The binder covers a surface made of an acidic loop, parts of nearby helices and several stretches of strand. This surface belongs to a stress responsive alpha/beta barrel protein from Actinomycetes, and the binder is an antibody Fv. All structures and outcomes here are computed, not measured: the effect of each edit is inferred from how favorable the modelled interface looks.

Target sequence: MISHLAVFRWHDDVDPADVERLCAALATLPAQIPELASYRFGPDLGLRAGNADFGVLAQLPDAAAVATYLDHPAHQDVVRTFTSVMVAQRATVQFVSG

Starting design: VH: QVQLVQSGAEVKKPGSSVKVSCKASGGPNTDRKISWVRQAPGQGLEWMGWIKTLMGYTNYAQKFQGRVIITADESSNTAYMELNSLKSEDTAVYYCAKNLIKYSDNTDINELVPFAIWGQGTMVTVSS VL: DIVLTQTPLSLPVSLGDQASISCRSSQSVLNSYGEYNLHWYLQKPGQSPKLLIYKASNRASGVPDRFSGSGSGTDFTLKISRVEAEDLGVYFCSQRDKGSVITFGAGTKLELK

The two are predicted to dock like this:
């Protein structure tokens, strides 16, 4: 099992309504991308200063499934519509997980 | 390379409405937000509102709430500002403006450059 | 709304002078990322405003290095090390607050003595 983790910092002019719409769009992806074993996402809780603004955690069976998810038309629509205009900084990592 | 081209000057009577257009052309539109700013003769700049064309919602300055309507047509890359119940005090040059997103060497990092692009302005004269 | 107070409102200069323009905000313009949301624009006669400096100190593309911005807290300064004829016009500071409301200073007219 591979975890793909993305962590975002927004541009300063991103509003809560932008984030709500992004969440609604991300919630549609598991039904469209059966390779997703698990899919979790949400805004940072603000528990520590210096945190990023948003996280996405996808779990997939292997590296080929990670590529299928990242290149999937439904995922790319979400990127084109939302994260391409919202994200000021992005960090990603893929690691082996249970 | 992004350019904003606005509609031509207008002369209006008090109590009427005006609708100014702002068409974006030339390079990628990576920030899908258009703002409207006006300037009365000999006066400073006054922000009126913006539209986020992607999500289709607006934010208006308190002074213009109820009189201004900002819309966009995504198929033509054009935003519109309509100001109703015109008064002589609404005589001004109306500008559209937008941010640019500046990408660094690392594609995972970018920067919002505020009001980097301005339209040429549209003179609206309100007189009896 | 955050009020921006510019001083002076008129700044007569000779070509080659140094010039300094002040902008004071009624509240902090520091965002949660440690950046100042304060920007400077030049409007030449008969032209649209043009961005000079963003986030207090960053020169926009194509802006000569004789322009510099500085400041912290609520006090910000635009400096021109050697005024040229093309620098004449009205300088505005602006800010965007957390509610996405934008305000401008009243402007400083840089003009020949």

Binder residues carry the prefix H: (heavy chain) or L: (light chain) and are numbered sequentially along each chain. Residues without a prefix, such as histidine H11, belong to the target. Each trial is compared with the baseline, the best design so far, which is initially the starting design.

Trial 1. What happens when L:S100T adds a methyl group to a serine in CDR-L3?

Result: Predicted affinity falls. The serine forms a hydrogen bond with D15, whereas threonine only grazes that residue despite keeping a hydroxyl. Its branched side chain may position the hydroxyl less well, although contacts also shift elsewhere, including in CDR-H2. The baseline keeps serine.

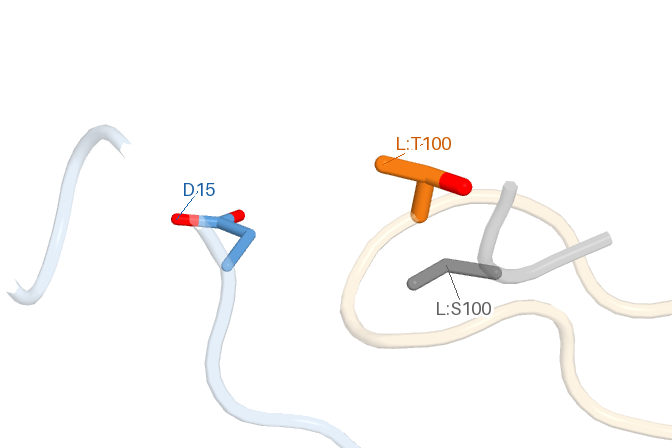
The site of L:S100T near D15, with the old side chain in gray, the new one in orange and target residues in blue. Here and below, any dashes link polar atoms that lie close in one sampled model; the text counts only contacts that most of the models share.

Trial 2. How does L:N31D, which turns an amide into an acid in CDR-L1, affect binding?

Result: The variant is predicted to bind more weakly. The asparagine rests against D12, so an aspartate here would plausibly face repulsion from a like charge. The variant cannot be placed reliably on the target, leaving that explanation unconfirmed. The edit is dropped.

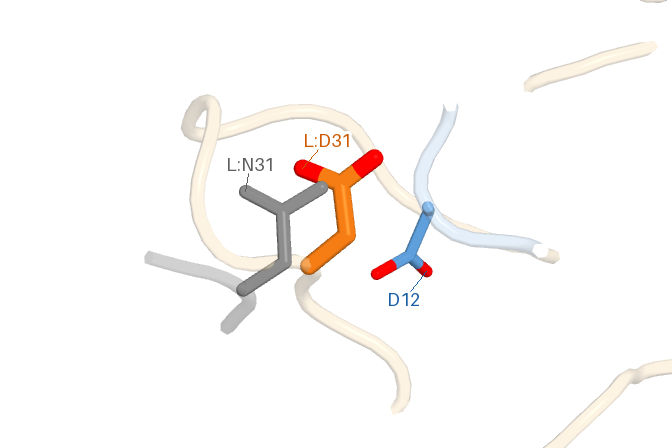
The site of L:N31D, shown with target residue D12.

Trial 3. What follows from H:N110Q, which lengthens a CDR-H3 side chain by one carbon?

Result: The edit is expected to reduce affinity sharply. The asparagine makes hydrogen bonds to H11 and the backbone of V87, and it lies against A88, with which it shares a backbone hydrogen bond. A longer reach may put the amide out of register with these partners, but the variant has no dependable modelled position to check. Asparagine stays.

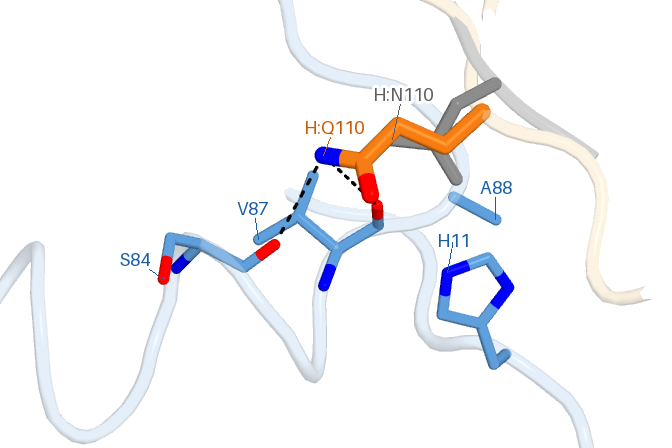
The site of H:N110Q among H11, S84, V87 and A88.

Trial 4. And what if H:N110W puts a large aromatic ring at the same position?

Result: This is predicted to impair binding, though less severely than glutamine. Tryptophan keeps the contacts with A88 and reaches H11 through its own backbone, but the bond to V87 disappears and nearby H:D108 loses some of its hold on R90. Since the larger replacement does less harm, size alone cannot explain the two trials. Both suggest that asparagine's particular hydrogen-bond geometry suits this spot, and it remains.

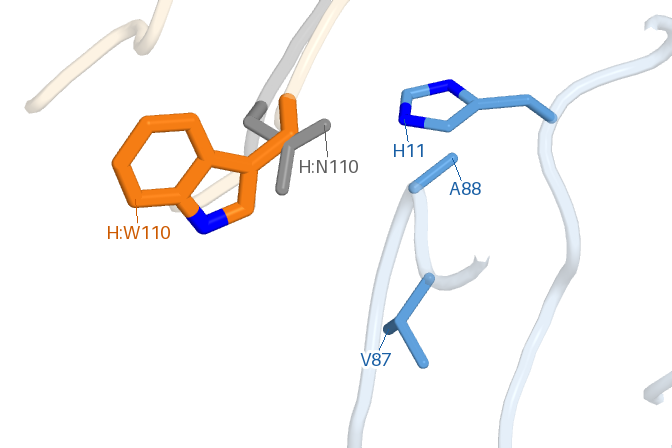
The site of H:N110W alongside H11, V87 and A88.

Trial 5. What is the effect of L:Y33N, which swaps a CDR-L1 ring for a small amide?

Result: Predicted affinity is about the same. Tyrosine lies against R9, D12 and D53, with hydrogen bonds to D53 and the backbone of W10. Asparagine retains only the R9 contact and the W10 bond, which suggests that the rest is dispensable. The baseline is unchanged.

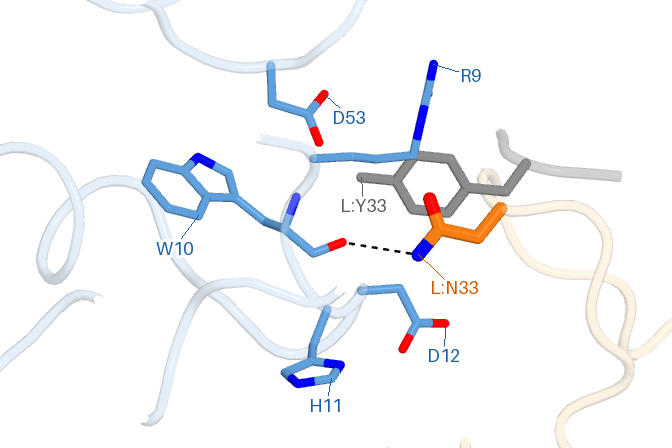
The site of L:Y33N with R9, W10, H11, D12 and D53.

Trial 6. How does the design respond to H:L112P in CDR-H3?

Result: It is predicted to bind far more weakly. Leucine sits against H11 and D13. Proline has less reach, restricts the backbone and lacks a backbone NH, so it may distort the loop. This remains an inference, because the variant's placement on the target is uncertain. The edit is discarded.

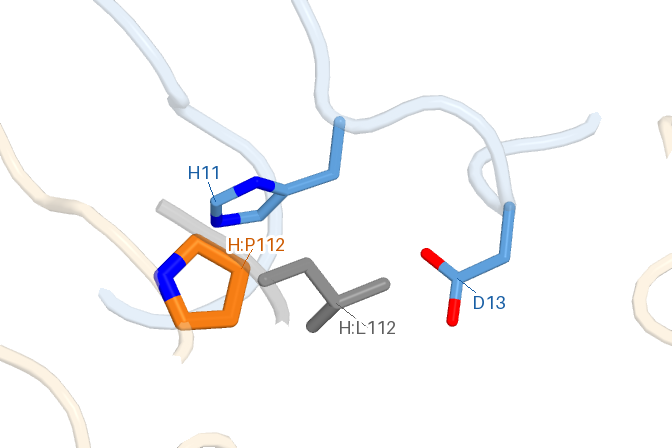
The site of H:L112P beside H11 and D13.

Trial 7. What does a lysine at that position, H:L112K, do?

Result: The edit is expected to enhance affinity. Lysine preserves leucine's contacts with H11 and D13 while adding a salt bridge to D13 and a hydrogen bond to the backbone of V85. Its long carbon chain probably stands in for leucine, with a charged tip that suits the acidic loop. Some CDR-H2 contacts with D18 and F82 are lost, but the balance is favorable, and H:L112K joins the baseline.

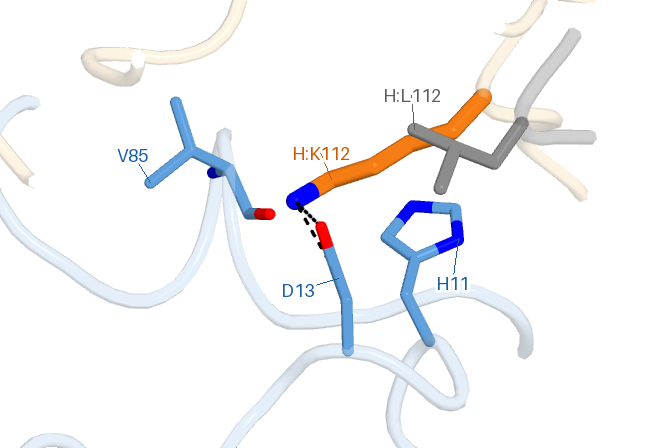
The site of H:L112K with H11, D13 and V85.

Trial 8. What happens when H:Y57R replaces a CDR-H2 tyrosine with arginine?

Result: Predicted affinity rises. In this baseline, tyrosine simply leans on A17 and R21. Arginine still touches R21 and forms salt bridges with D15 and D18, which appear to outweigh the like charge of R21. Nearby, H:M55 regains contact with D18 and makes a backbone hydrogen bond to R21. H:Y57R is carried forward along with H:L112K.

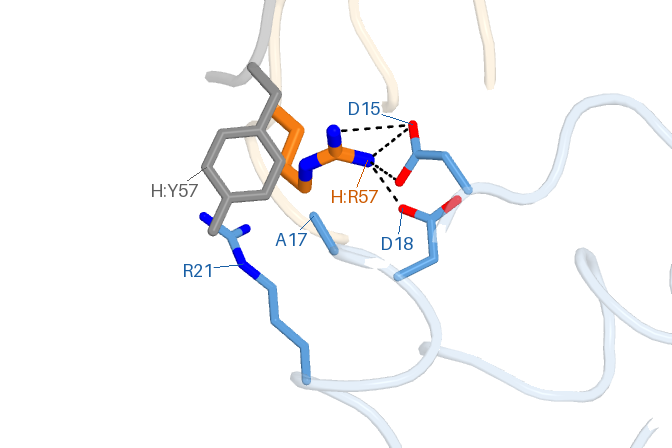
The site of H:Y57R near D15, A17, D18 and R21.

Trial 9. How does L:S100F, a bulky hydrophobic edit in CDR-L3, fare?

Result: Binding is predicted to be essentially unchanged. By now the serine has lost its bond to D15 and merely brushes D13. Phenylalanine settles against both aspartates, but a nonpolar ring probably gains little from such charged neighbors. Serine is retained.

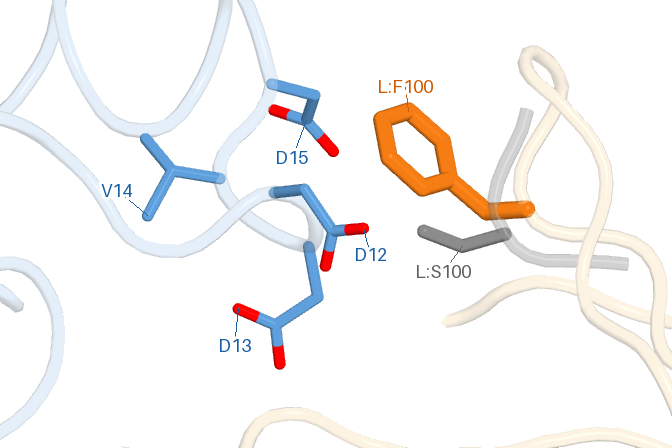
The site of L:S100F along D12, D13, V14 and D15.

Trial 10. What comes of H:T107G, which removes a side chain from CDR-H3?

Result: The edit is predicted to improve binding. Threonine has no consistent contact with the target, whereas glycine makes a backbone hydrogen bond to R90. H:I109 also gains contact with H11 and V85, while H:D108 gives up its backbone-to-backbone bond with R90 and H:K52 loses its salt bridge to D15. Glycine's flexibility may let the loop settle into a better fit. The baseline now includes H:T107G.

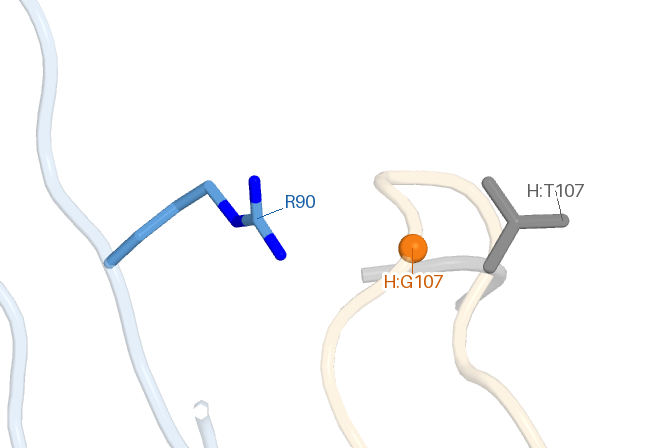
The site of H:T107G near R90, with the old binder laid onto the new pose.

Trial 11. What does L:S32R do by adding a positive charge to CDR-L1?

Result: Predicted affinity hardly moves. Serine makes no lasting contact with the target. Arginine reaches D53 to form a salt bridge but also comes close to the positive R9, and the attraction and repulsion may cancel. The edit is not adopted.

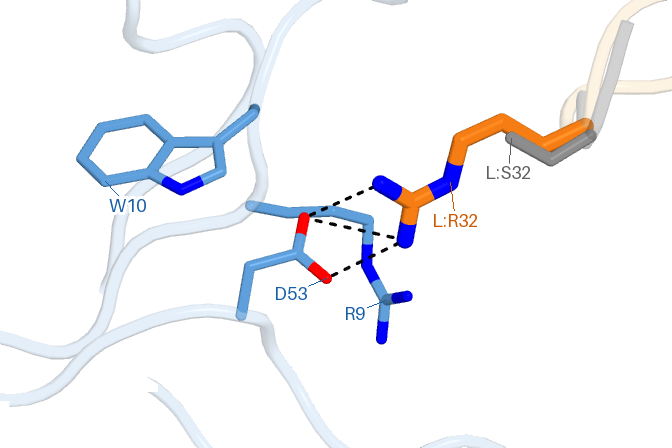
The site of L:S32R with R9, W10 and D53.

Trial 12. How does L:S100F behave now that the baseline contains H:T107G?

Result: Once more, no real change in affinity is predicted. Where serine only skims D13, the ring spreads over D13, V14 and D15. Covering more of this largely polar loop evidently brings no modelled benefit, so serine stays.

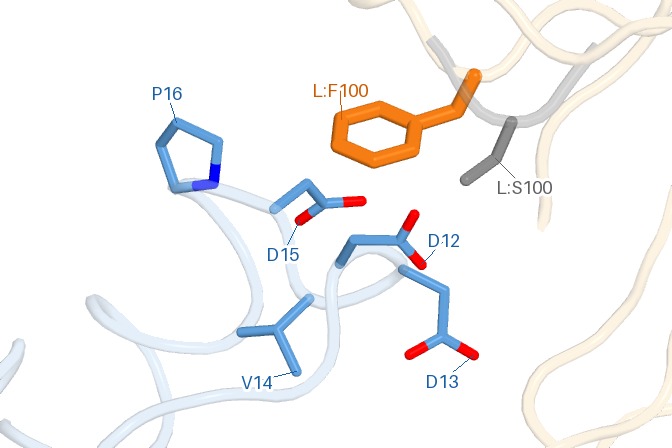
The site of L:S100F along the target segment from D12 to P16.

Trial 13. What happens if H:R57Y restores the original tyrosine in CDR-H2?

Result: The variant is predicted to bind about as tightly as the baseline. Arginine's salt bridges to D15 and D18 go, but so does its like-charge pairing with R21. Tyrosine lies against A17, D18 and R21 and hydrogen-bonds to D18, while H:K52 and L:S100 take up D15. These substitute contacts may explain why arginine's advantage in trial 8 does not reappear in this setting. The baseline keeps arginine.

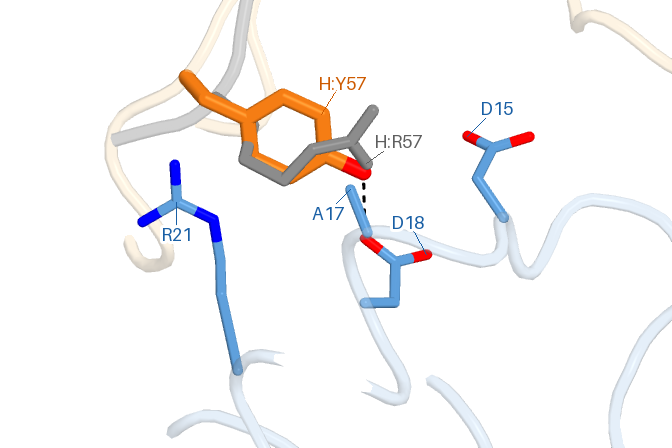
The site of H:R57Y near D15, A17, D18 and R21.

Trial 14. What is the effect of H:D108N, which neutralizes a charge in CDR-H3?

Result: Predicted affinity stays roughly level. Aspartate touches A88 and Q89, hydrogen-bonds to the backbone of R90 and forms a salt bridge with its side chain. Asparagine loses the A88 and Q89 contacts but still holds R90 through hydrogen bonds, one of them backbone to backbone. Polar contact with R90 thus seems sufficient without the charge. Aspartate remains.

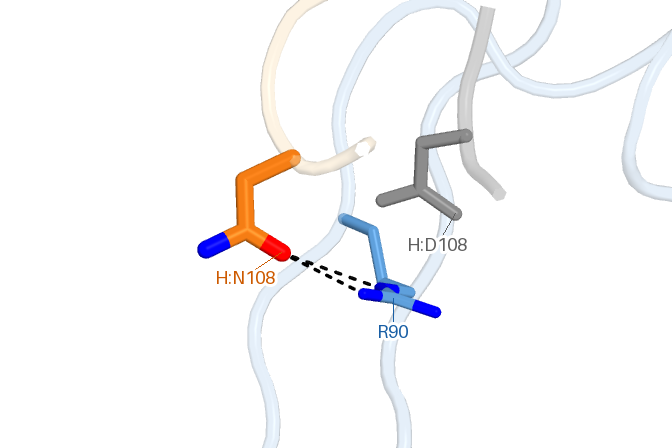
The site of H:D108N beside R90, with the old binder laid onto the new pose.

Trial 15. How does an acidic side chain in CDR-L1, introduced by L:Y33D, affect the design?

Result: The edit is expected to reduce affinity. Tyrosine's contact with R9 and its bond to the W10 backbone both vanish, and the aspartate ends up near D12. L:N31 and L:N37 lose contacts with D12 as well. Because the similarly sized asparagine was tolerated in trial 5, charge repulsion is the likely cause. The edit is set aside.

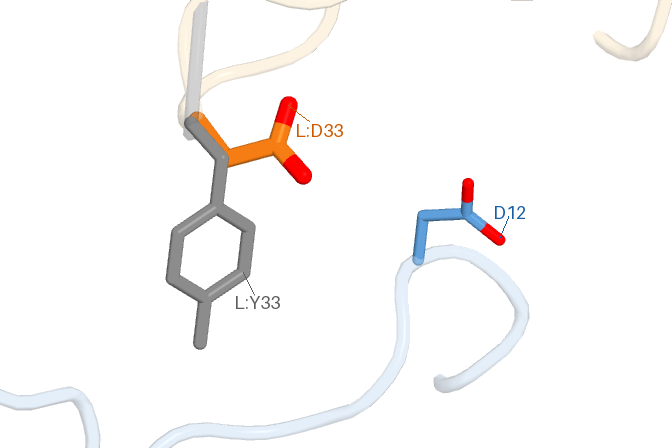
The site of L:Y33D near D12, with the old binder laid onto the new pose.

Trial 16. What about the opposite charge at that position, L:Y33R?

Result: Little change in binding is predicted. Arginine gives up the contact with R9 but keeps the hydrogen bond to the W10 backbone, and it forms no salt bridge. Tyrosine, asparagine and arginine all make the W10 bond while aspartate does not, suggesting that it matters more than the ring. The baseline keeps tyrosine.

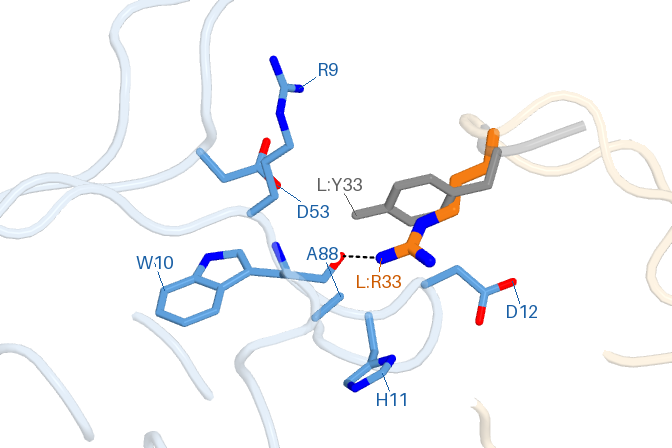
The site of L:Y33R with R9, W10, H11, D12, D53 and A88.

Trial 17. What follows when H:L54Q makes a CDR-H2 side chain polar?

Result: The variant is predicted to bind more weakly. Leucine nestles against R80 and T81, whereas glutamine touches only T81, and H:K52 loses its close packing with D18. A nonpolar side chain probably suits this helix surface better than an amide that finds no hydrogen-bond partner on the target. Leucine stays.

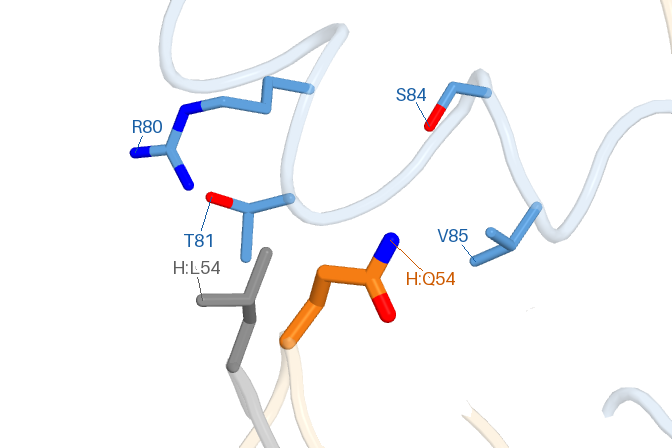
The site of H:L54Q near R80, T81, S84 and V85.

Trial 18. What does H:G107D do by placing an acid in CDR-H3 near target R90?

Result: Predicted affinity falls. Glycine's backbone bond to R90 is lost, and aspartate makes only glancing contact, with no salt bridge. H:N106 picks up a backbone bond to R90, but H:M55 loses contact with F82 and M86. As with threonine, a side chain here seems to hinder the loop's preferred fit. Glycine is kept.

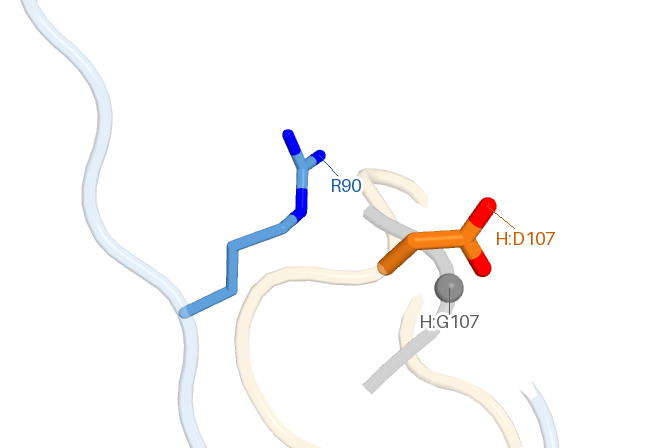
The site of H:G107D, shown with R90.

The best design overall carries H:L112K, H:Y57R and H:T107G. It is predicted to bind far more tightly than the starting design, and its interface is modelled with confidence.

Final design: VH: QVQLVQSGAEVKKPGSSVKVSCKASGGPNTDRKISWVRQAPGQGLEWMGWIKTLMGRTNYAQKFQGRVIITADESSNTAYMELNSLKSEDTAVYYCAKNLIKYSDNGDINEKVPFAIWGQGTMVTVSS VL: DIVLTQTPLSLPVSLGDQASISCRSSQSVLNSYGEYNLHWYLQKPGQSPKLLIYKASNRASGVPDRFSGSGSGTDFTLKISRVEAEDLGVYFCSQRDKGSVITFGAGTKLELK

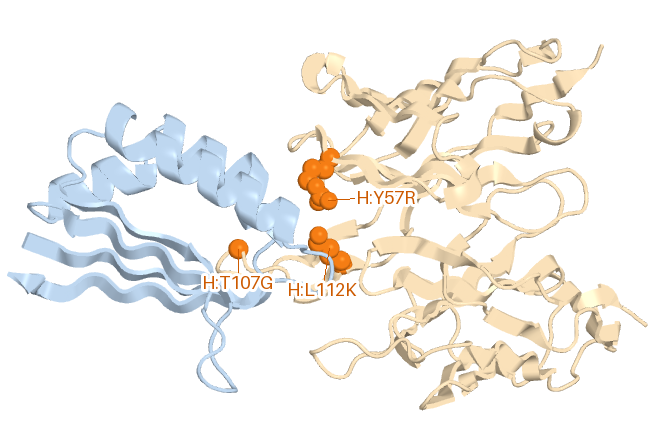
The whole final complex, with the target in pale blue, the binder in pale orange and side chains that differ from the start as orange spheres.

What does this target want from a binder? The predictions favor positive or hydrogen-bonding side chains facing the acidic run of D12, D13, D15 and D18. Lysine at H:112 pairs with D13 and H:K52 with D18, while L:N31, L:N37 and L:R96 engage D12. At H:57, arginine bridges D15 and D18, though tyrosine does about as well in the final setting. L:33 appears to need a side chain that can bond to the W10 backbone. Against the helices, the favored contacts are nonpolar, with leucine at H:54 and the untested H:M55 covering F82 and M86.

Along V85 to R90, the predictions favor a close fit of CDR-H3: glycine at H:107, aspartate or asparagine at H:108, and H:I109 lying against the target. Asparagine is preferred at H:110, although it was tested only in the starting design and is not among the final contacts.

The predictions argue against acids near D12, proline at H:112, glutamine or tryptophan at H:110, glutamine at H:54, threonine or aspartate at H:107, and threonine at L:100. Extra contact alone, whether a ring at L:100 or a salt bridge from L:32 next to R9, brings no predicted gain.